Side chains at the interface of a minibinder and 8-oxo-dGTP diphosphatase

The starting design is a 78-residue, four-helix minibinder that wraps around a proline-rich loop of its target, 8-oxo-dGTP diphosphatase from Rhodobacterales. All structures and binding outcomes here are computed predictions, with no measurements behind them.

Target sequence: MGDDSAFAGAKVALFLGADLLVIRRDAHKPIPWPGYLDFPGGGREAGETPEDCVLRETREEVGLDLAAAELSWRRRYVDRAGPVWFFACRLPAERRGQVVFGEEGQGWGLMRPEAYLGHPDAIPHFADRLRDYLASAGA

Starting binder: MSEEEFEELAEEYLRLFRRFRELQREYEREHGGTYEESYEEVKETAPFSEEELEVIDIMMNGYISDKEFRRRLRRFRR

The two are predicted to dock like this:
């Protein structure tokens, strides 16, 4: 498997049933992408594989314990942060009852993936990567 | 740095981020193109200082933690 340790971070397009889980970033703090709709994920910590990173961040941010086997798709991208990973994960809709939102951000919600792609608050390169996933999966 | 001074700096950076995004969207409306294309065009043509561009780069990093972001911003201000 190439060198998975050479990456800056990981994100996951996480579906609960047909709906995409999003996190609203705080609009009034000096943070990256203030006020935008984000996906679970974040920066790499020492020693993590991309899967370790995104599983840890998902647990921290929305309280969901994912197994690496539940990550159904992954793709590496290179952007200004350097090499990064984008995953997809589809869970049964009933897992939404397990969400426990962390204290970062303004809250979480569910929306159709099509709604994210057209949303003015979508982070643009995450929308592009979601598009890549949907095209590859025939969705 | 006092909490008040940090809050003033934070508002400045929010205005900087929003200005950059506004110029990107304007370029995209006029010319089409991807986020990456408008980013490079605005970076090359708009009157941002090198320090301002460094802040913008970090504010557009979708993978950095909020804690690490704040640490980097403090290092950019003297």
């Amino acid at each position: 498997m190439g060198d998975d340790s050479a990456f800056a971070g990981a994100k996951v397009a996480l579906f609960l049933g047909a709906d995409l889980l999003v996190i609203r970033r705080d609009a009034h703090k000096p943070i990256p992408w203030p006020g935008y709709l984000d996906f679970p994920g974040g920066g790499r910590e020492a020693g993590e594989t991309p899967e370790d990173c995104v599983l840890r961040e998902t647990r921290e941010e929305v309280g969901l314990d994912l197994a690496a086997a539940e990550l159904s798709w992954r793709r590496r991208y290179v952007d200004r942060a350097g090499p990064v990973w984008f995953f997809a994960c589809r869970l049964p809709a009933e897992r939404r009852g397990q969400v426990v939102f962390g204290e970062e951000g303004q809250g979480w919600g569910l929306m159709r993936p099509e709604a994210y792609l057209g949303h003015p608050d979508a982070i643009p390169h995450f929308a592009d990567r979601l598009r890549d996933y949907l095209a590859s999966a025939g969705a | 740095m006092s909490e008040e001074e940090f809050e003033e700096l934070a508002e400045e950076y929010l205005r900087l981020f929003r200005r950059f995004r506004e110029l990107q969207r304007e370029y995209e409306r006029e010319h089409g193109g991807t986020y990456e294309e408008s980013y490079e065009e605005v970076k090359e043509t708009a009157p941002f200082s090198e320090e301002e561009l460094e802040v913008i780069d970090i504010m557009m990093n979708g993978y950095i933690s909020d804690k690490e972001f704040r640490r980097r911003l403090r290092r950019f201000r003297r």

Binder residues L14, F17, M59, M60, I64 and F69 surround the target loop from K29 to P34, while the binder's R21 and R25 hydrogen-bond to target Y36. Helix 2 reaches target R80, and binder Y63 lies against the target's strands. Each step alters the best design so far, and its substitutions are kept only if the ranking improves.

What happens with N61D/I64P, in the binder loop where N61 rests on target A81 and I64 on target P32?

Prediction: The design ranks worse. Both new residues only graze the target. Looser packing is a plausible cause, though either substitution could be responsible.

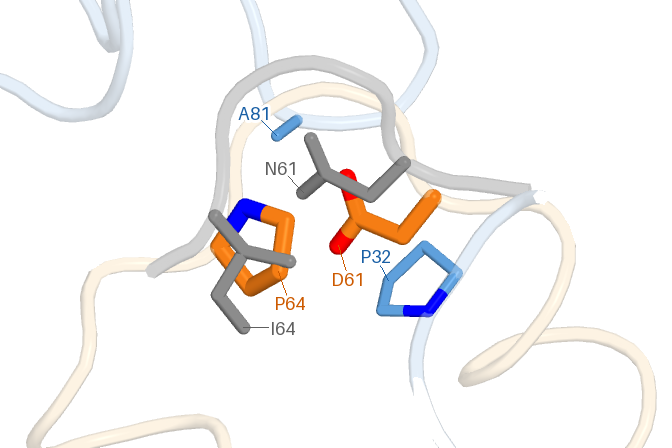
N61D/I64P near target P32 and A81, with old side chains gray, new ones orange and target residues blue. The close-ups each come from a single predicted structure, whose polar contacts are dashed; the discussion ignores those that don't recur across predictions.

How does F17D/E40W fare? F17 in helix 1 lies against target W33, P34 and Y36, and E40 in helix 2 forms a salt bridge with target R80.

Prediction: This is a far poorer predicted binder, and it cannot be placed reliably on the target. Putting a charge against nonpolar rings is probably costly, and removing the acid beside R80 may add to that.

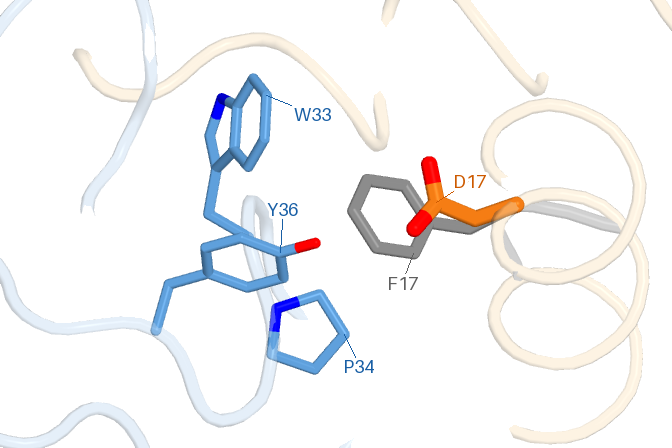
F17D, laid onto the earlier design's pose, with target W33, P34 and Y36.

What about R21L/I64L? R21 in helix 1 leans on target W33 and hydrogen-bonds to target Y36, while I64 meets target P32.

Prediction: It ranks far worse. L21 still touches W33 but cannot make the hydrogen bond, and L64 has no lasting contact. Helix 1 also loses contacts with target A27, K29 and Y36, suggesting a wider loosening.

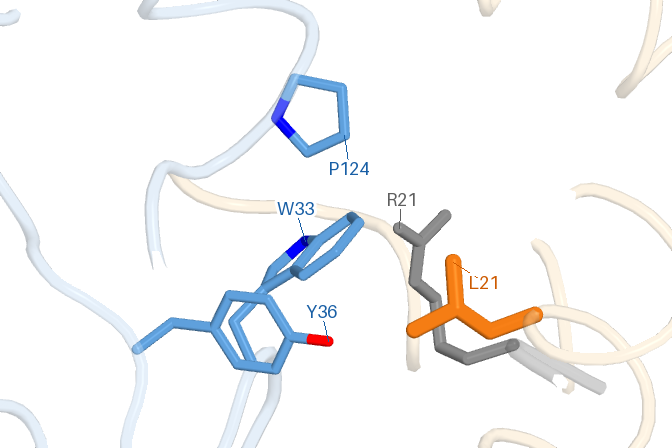
R21L beside target W33, Y36 and P124.

In helix 3, D57 brushes target R80, and M59 sits against target I31 and P34 while pairing backbones with target W33. What does D57I/M59R do?

Prediction: The ranking falls sharply. I57 makes no consistent contact, and R59 instead meets target P32 and hydrogen-bonds to the backbone of target P30. Binder Y63 loses target A10, K11 and G43, so a charge at 59 may unsettle the neighboring binder loop.

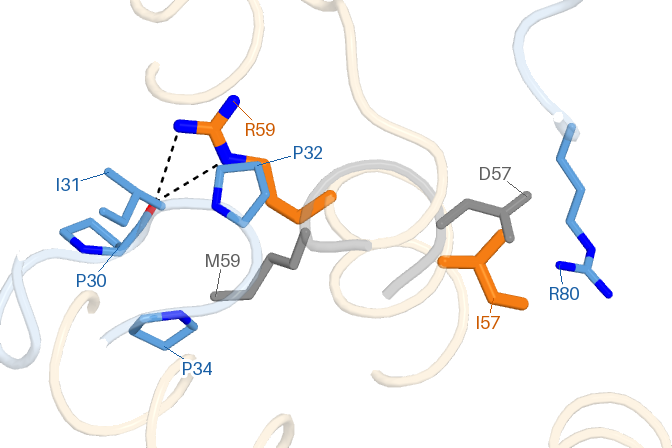
D57I/M59R with target P30, I31, P32, P34 and R80.

Where does R21A/D66K land? R21 spans target W33 and Y36, and D66 in helix 4 lies near another acid, target E104.

Prediction: The variant ranks far worse, with no dependable binding arrangement. Any relief of repulsion at 66 may be outweighed by losing the arginine's reach, but the two effects cannot be separated.

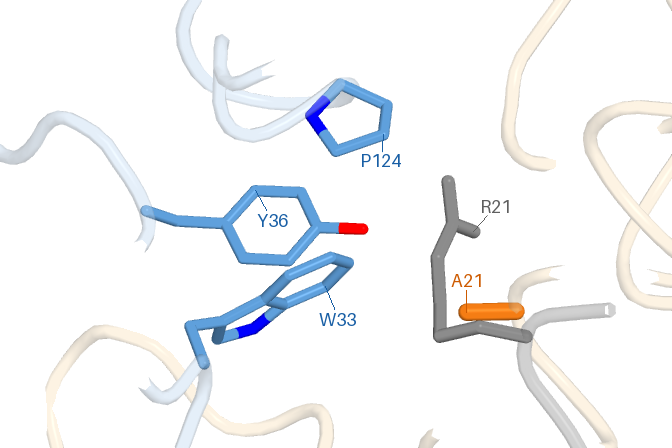
R21A with target W33, Y36 and P124.

What follows from F6I/Y39D, given that F6 skims target P30 and Y39 lies along target R80?

Prediction: The ranking is about level. I6 has no regular contact, while D39 and binder D57 form salt bridges to R80 as binder E40 loses its own. That arginine seems able to exchange acidic partners at little cost.

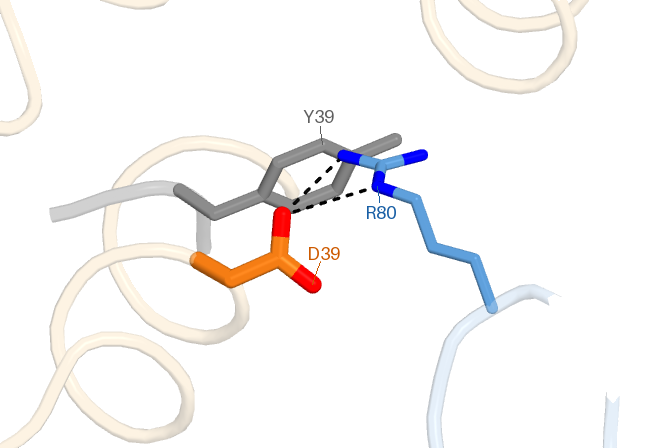
Y39D beside target R80.

And Y39D/Y63Q? Y39 again starts on target R80. Loop residue Y63 nestles among target G9, A10, K11, V84 and F126, pairs backbones with target G43 and hydrogen-bonds to target R129.

Prediction: This is a poorer predicted binder. D39 bridges to R80 again, and Q63 keeps the tyrosine's contacts except the bond to R129. Since Y39D is tolerated in the previous step, losing the tyrosine's ring and hydroxyl is the likelier cause.

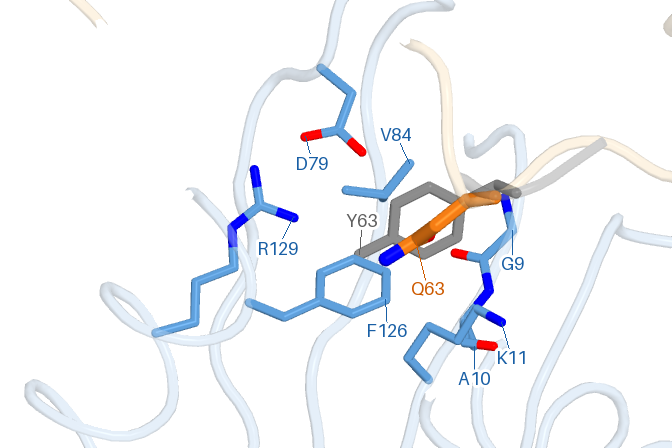
Y63Q among target G9, A10, K11, V84, F126 and R129.

L14 in helix 1 touches target K29, P30 and P34, and the backbone of loop residue G62 hydrogen-bonds to target K11. How does L14I/G62P compare?

Prediction: It ranks better, and both substitutions are carried forward. I14 rests on P34, P62 meets target W33 and F126, and binder Y39 and D57 gain polar bonds to target R80. Proline may help by stiffening the loop and covering aromatic surface, though its share is not isolated.

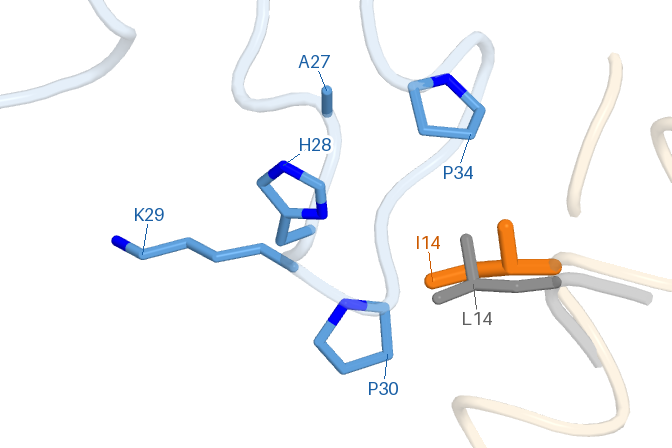
L14I beside target A27, H28, K29, P30 and P34.

What should we expect from L9F/E44R, in helices 1 and 2, where neither original residue keeps contact with the target?

Prediction: Essentially nothing changes. Both new side chains also stay off the interface, which probably explains the result.

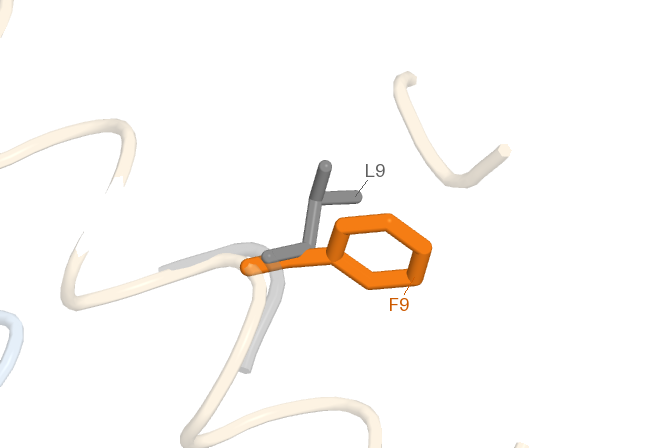
L9F, with no target residue close enough to draw.

E36 lightly touches target D79 and R80, while M59 holds the target loop at I31, W33 and P34. What comes of E36T/M59D?

Prediction: The pair ranks worse. T36 has no stable contact, D59 merely brushes target P32, and binder Y39 and E40 lose their polar bonds to R80. As with arginine, a charge at 59 seems ill suited to this nonpolar patch.

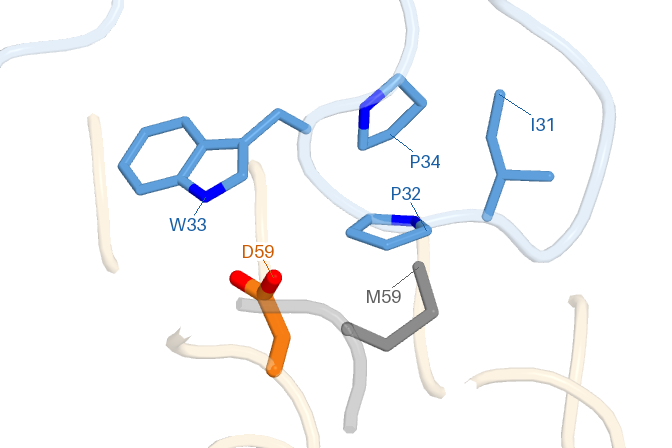
M59D with target I31, P32, W33 and P34.

How about Y39L/F69N? Y39 now both rests on and hydrogen-bonds to target R80, and F69 in helix 4 covers target P30, I31 and P32.

Prediction: It ranks about the same. L39 still lies against R80, while N69 touches P32 and hydrogen-bonds to the P30 backbone. Neither aromatic ring appears essential.

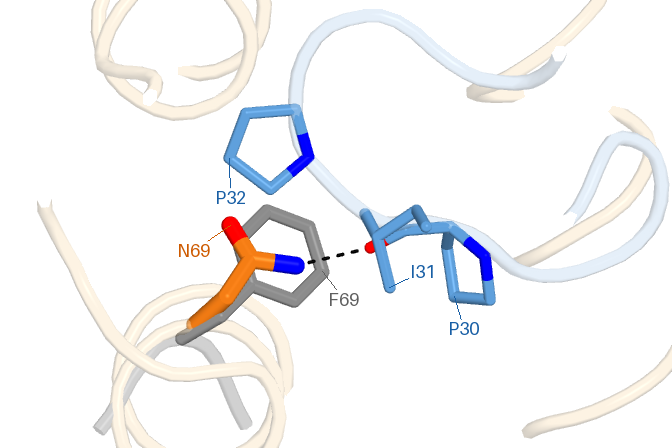
F69N beside target P30, I31 and P32.

What is the effect of E40H/I64E, where E40 is salt-bridged to target R80 and I64 sits on target P32?

Prediction: A poorer predicted binder results. H40 scarcely reaches R80, E64 finds no lasting partner, and binder Y39 and D57 lose their polar bonds to R80. Reduced charge pairing and lost nonpolar contact could both contribute.

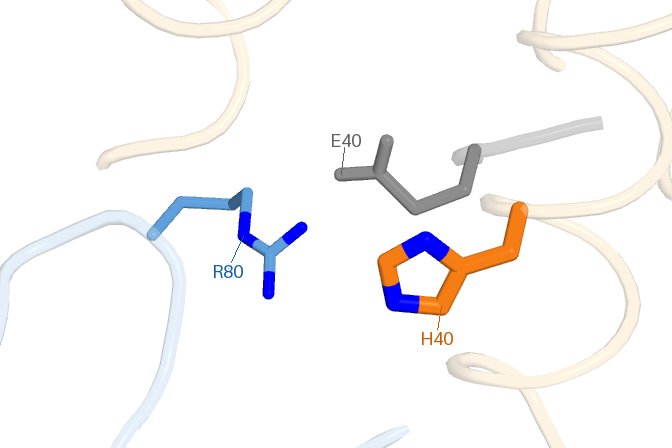
E40H beside target R80.

R21 contacts target W33, Y36 and P124, and P62 lies against target W33 and F126. How does R21W/P62L rank?

Prediction: Far worse, and no trustworthy placement emerges, so contacts cannot explain it. Two bulkier side chains might crowd W33.

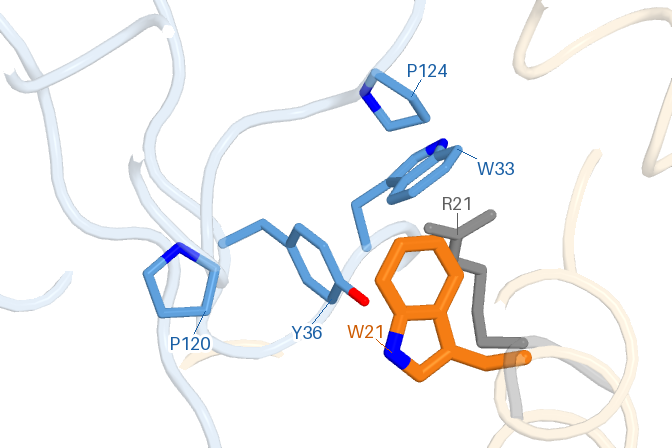
R21W, laid onto the earlier design's pose, with target W33, Y36, P120 and P124.

What does F17M/P62D bring? Both original residues touch target W33, with F17 also on target P34 and Y36, and P62 on target F126.

Prediction: The design is a much poorer predicted binder. M17 keeps the same partners, while D62 hydrogen-bonds to target W33 and H125 but sits near the like charge of target D79. Binder R21 and R25 both lose their bonds to Y36. Repulsion and a shifted helix 1 may outweigh the new bonds.

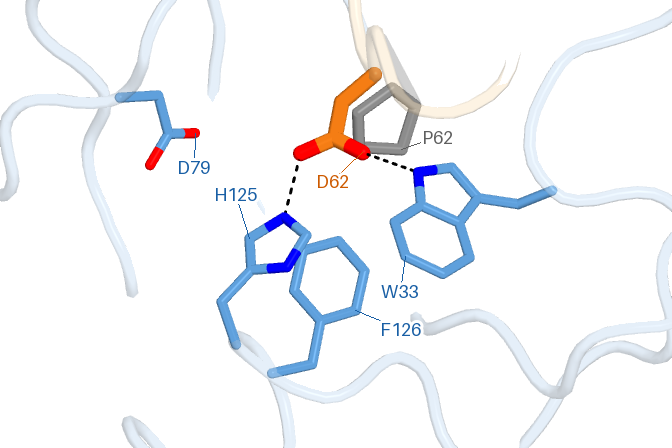
P62D among target W33, D79, H125 and F126.

M60 meets target W33 through packing and a backbone hydrogen bond, and F69 covers target P30, I31 and P32. What happens with M60A/F69A?

Prediction: It ranks far better and becomes the best design so far. A60 keeps the backbone bond and A69 still touches P32. Elsewhere, binder I14 gains target K29, binder M59 gains target P30, and binder E36 forms a salt bridge with target R129, although a few other contacts go. Smaller side chains may let the target loop seat more comfortably, but neither alanine can be credited alone.

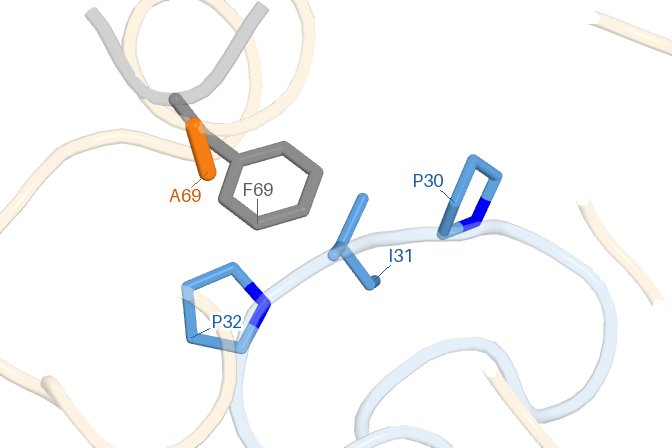
F69A beside target P30, I31 and P32.

Where does Y35L/M59L stand? Y35 in helix 2 lies against target W33, P124 and H125, and the M59 side chain now meets target P30 and P34.

Prediction: The ranking is roughly unchanged. L35 keeps all three partners, and L59 touches target P30 and I31 while retaining the backbone pairing with W33. Nonpolar bulk seems sufficient at both positions.

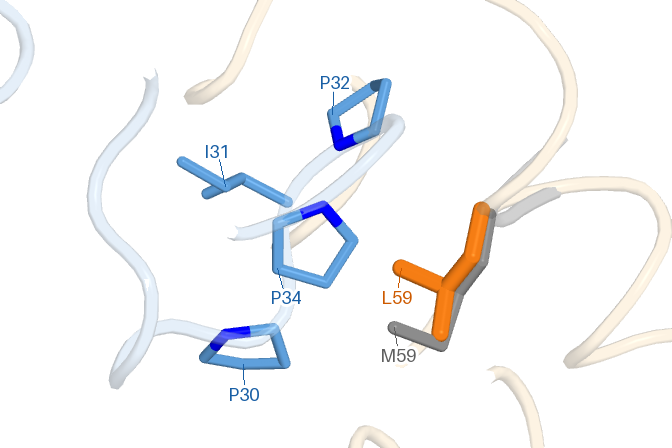
M59L with target P30, I31, P32 and P34.

And K43Q/M59F, where K43 lies near the like charge of target R80 and M59 rests on target P30 and P34?

Prediction: This is a comparable predicted binder. Q43 just grazes R80, and F59 keeps the methionine's contacts and adds target I31, while binder E36 loses its bridge to target R129. Position 59 apparently accepts several hydrophobic shapes.

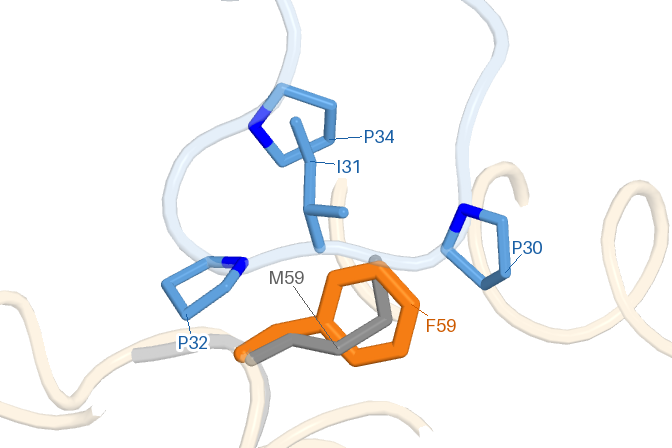
M59F with target P30, I31, P32 and P34.

The best design overall carries L14I/M60A/G62P/F69A. It ranks far better than the start, and its interface is predicted with confidence.

Final binder: MSEEEFEELAEEYIRLFRRFRELQREYEREHGGTYEESYEEVKETAPFSEEELEVIDIMANPYISDKEARRRLRRFRR

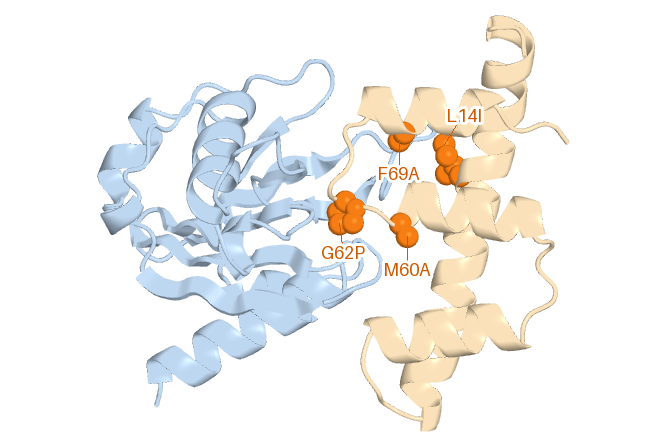
The final complex, with the target pale blue, the binder pale orange and side chains that differ from the start as orange spheres.

What does this target want from a binder? The predictions favor a close, largely nonpolar fit around the target loop from P30 to P34, supplied by binder I14, F17, P62, I64 and a hydrophobic residue at 59, with small side chains at 60 and 69. They also favor arginine at 21 spanning target W33 and Y36, tyrosine at 63 lying on the strands and reaching target R129, and acids such as E40 and D57 around target R80. Binder positions 35 and 39 tolerate leucine.

The changes to avoid are a charge at 17, 59 or 62 and replacement of R21, Y63 or I64. Because the substitutions all come in pairs, these preferences are inferences, best supported where different steps agree.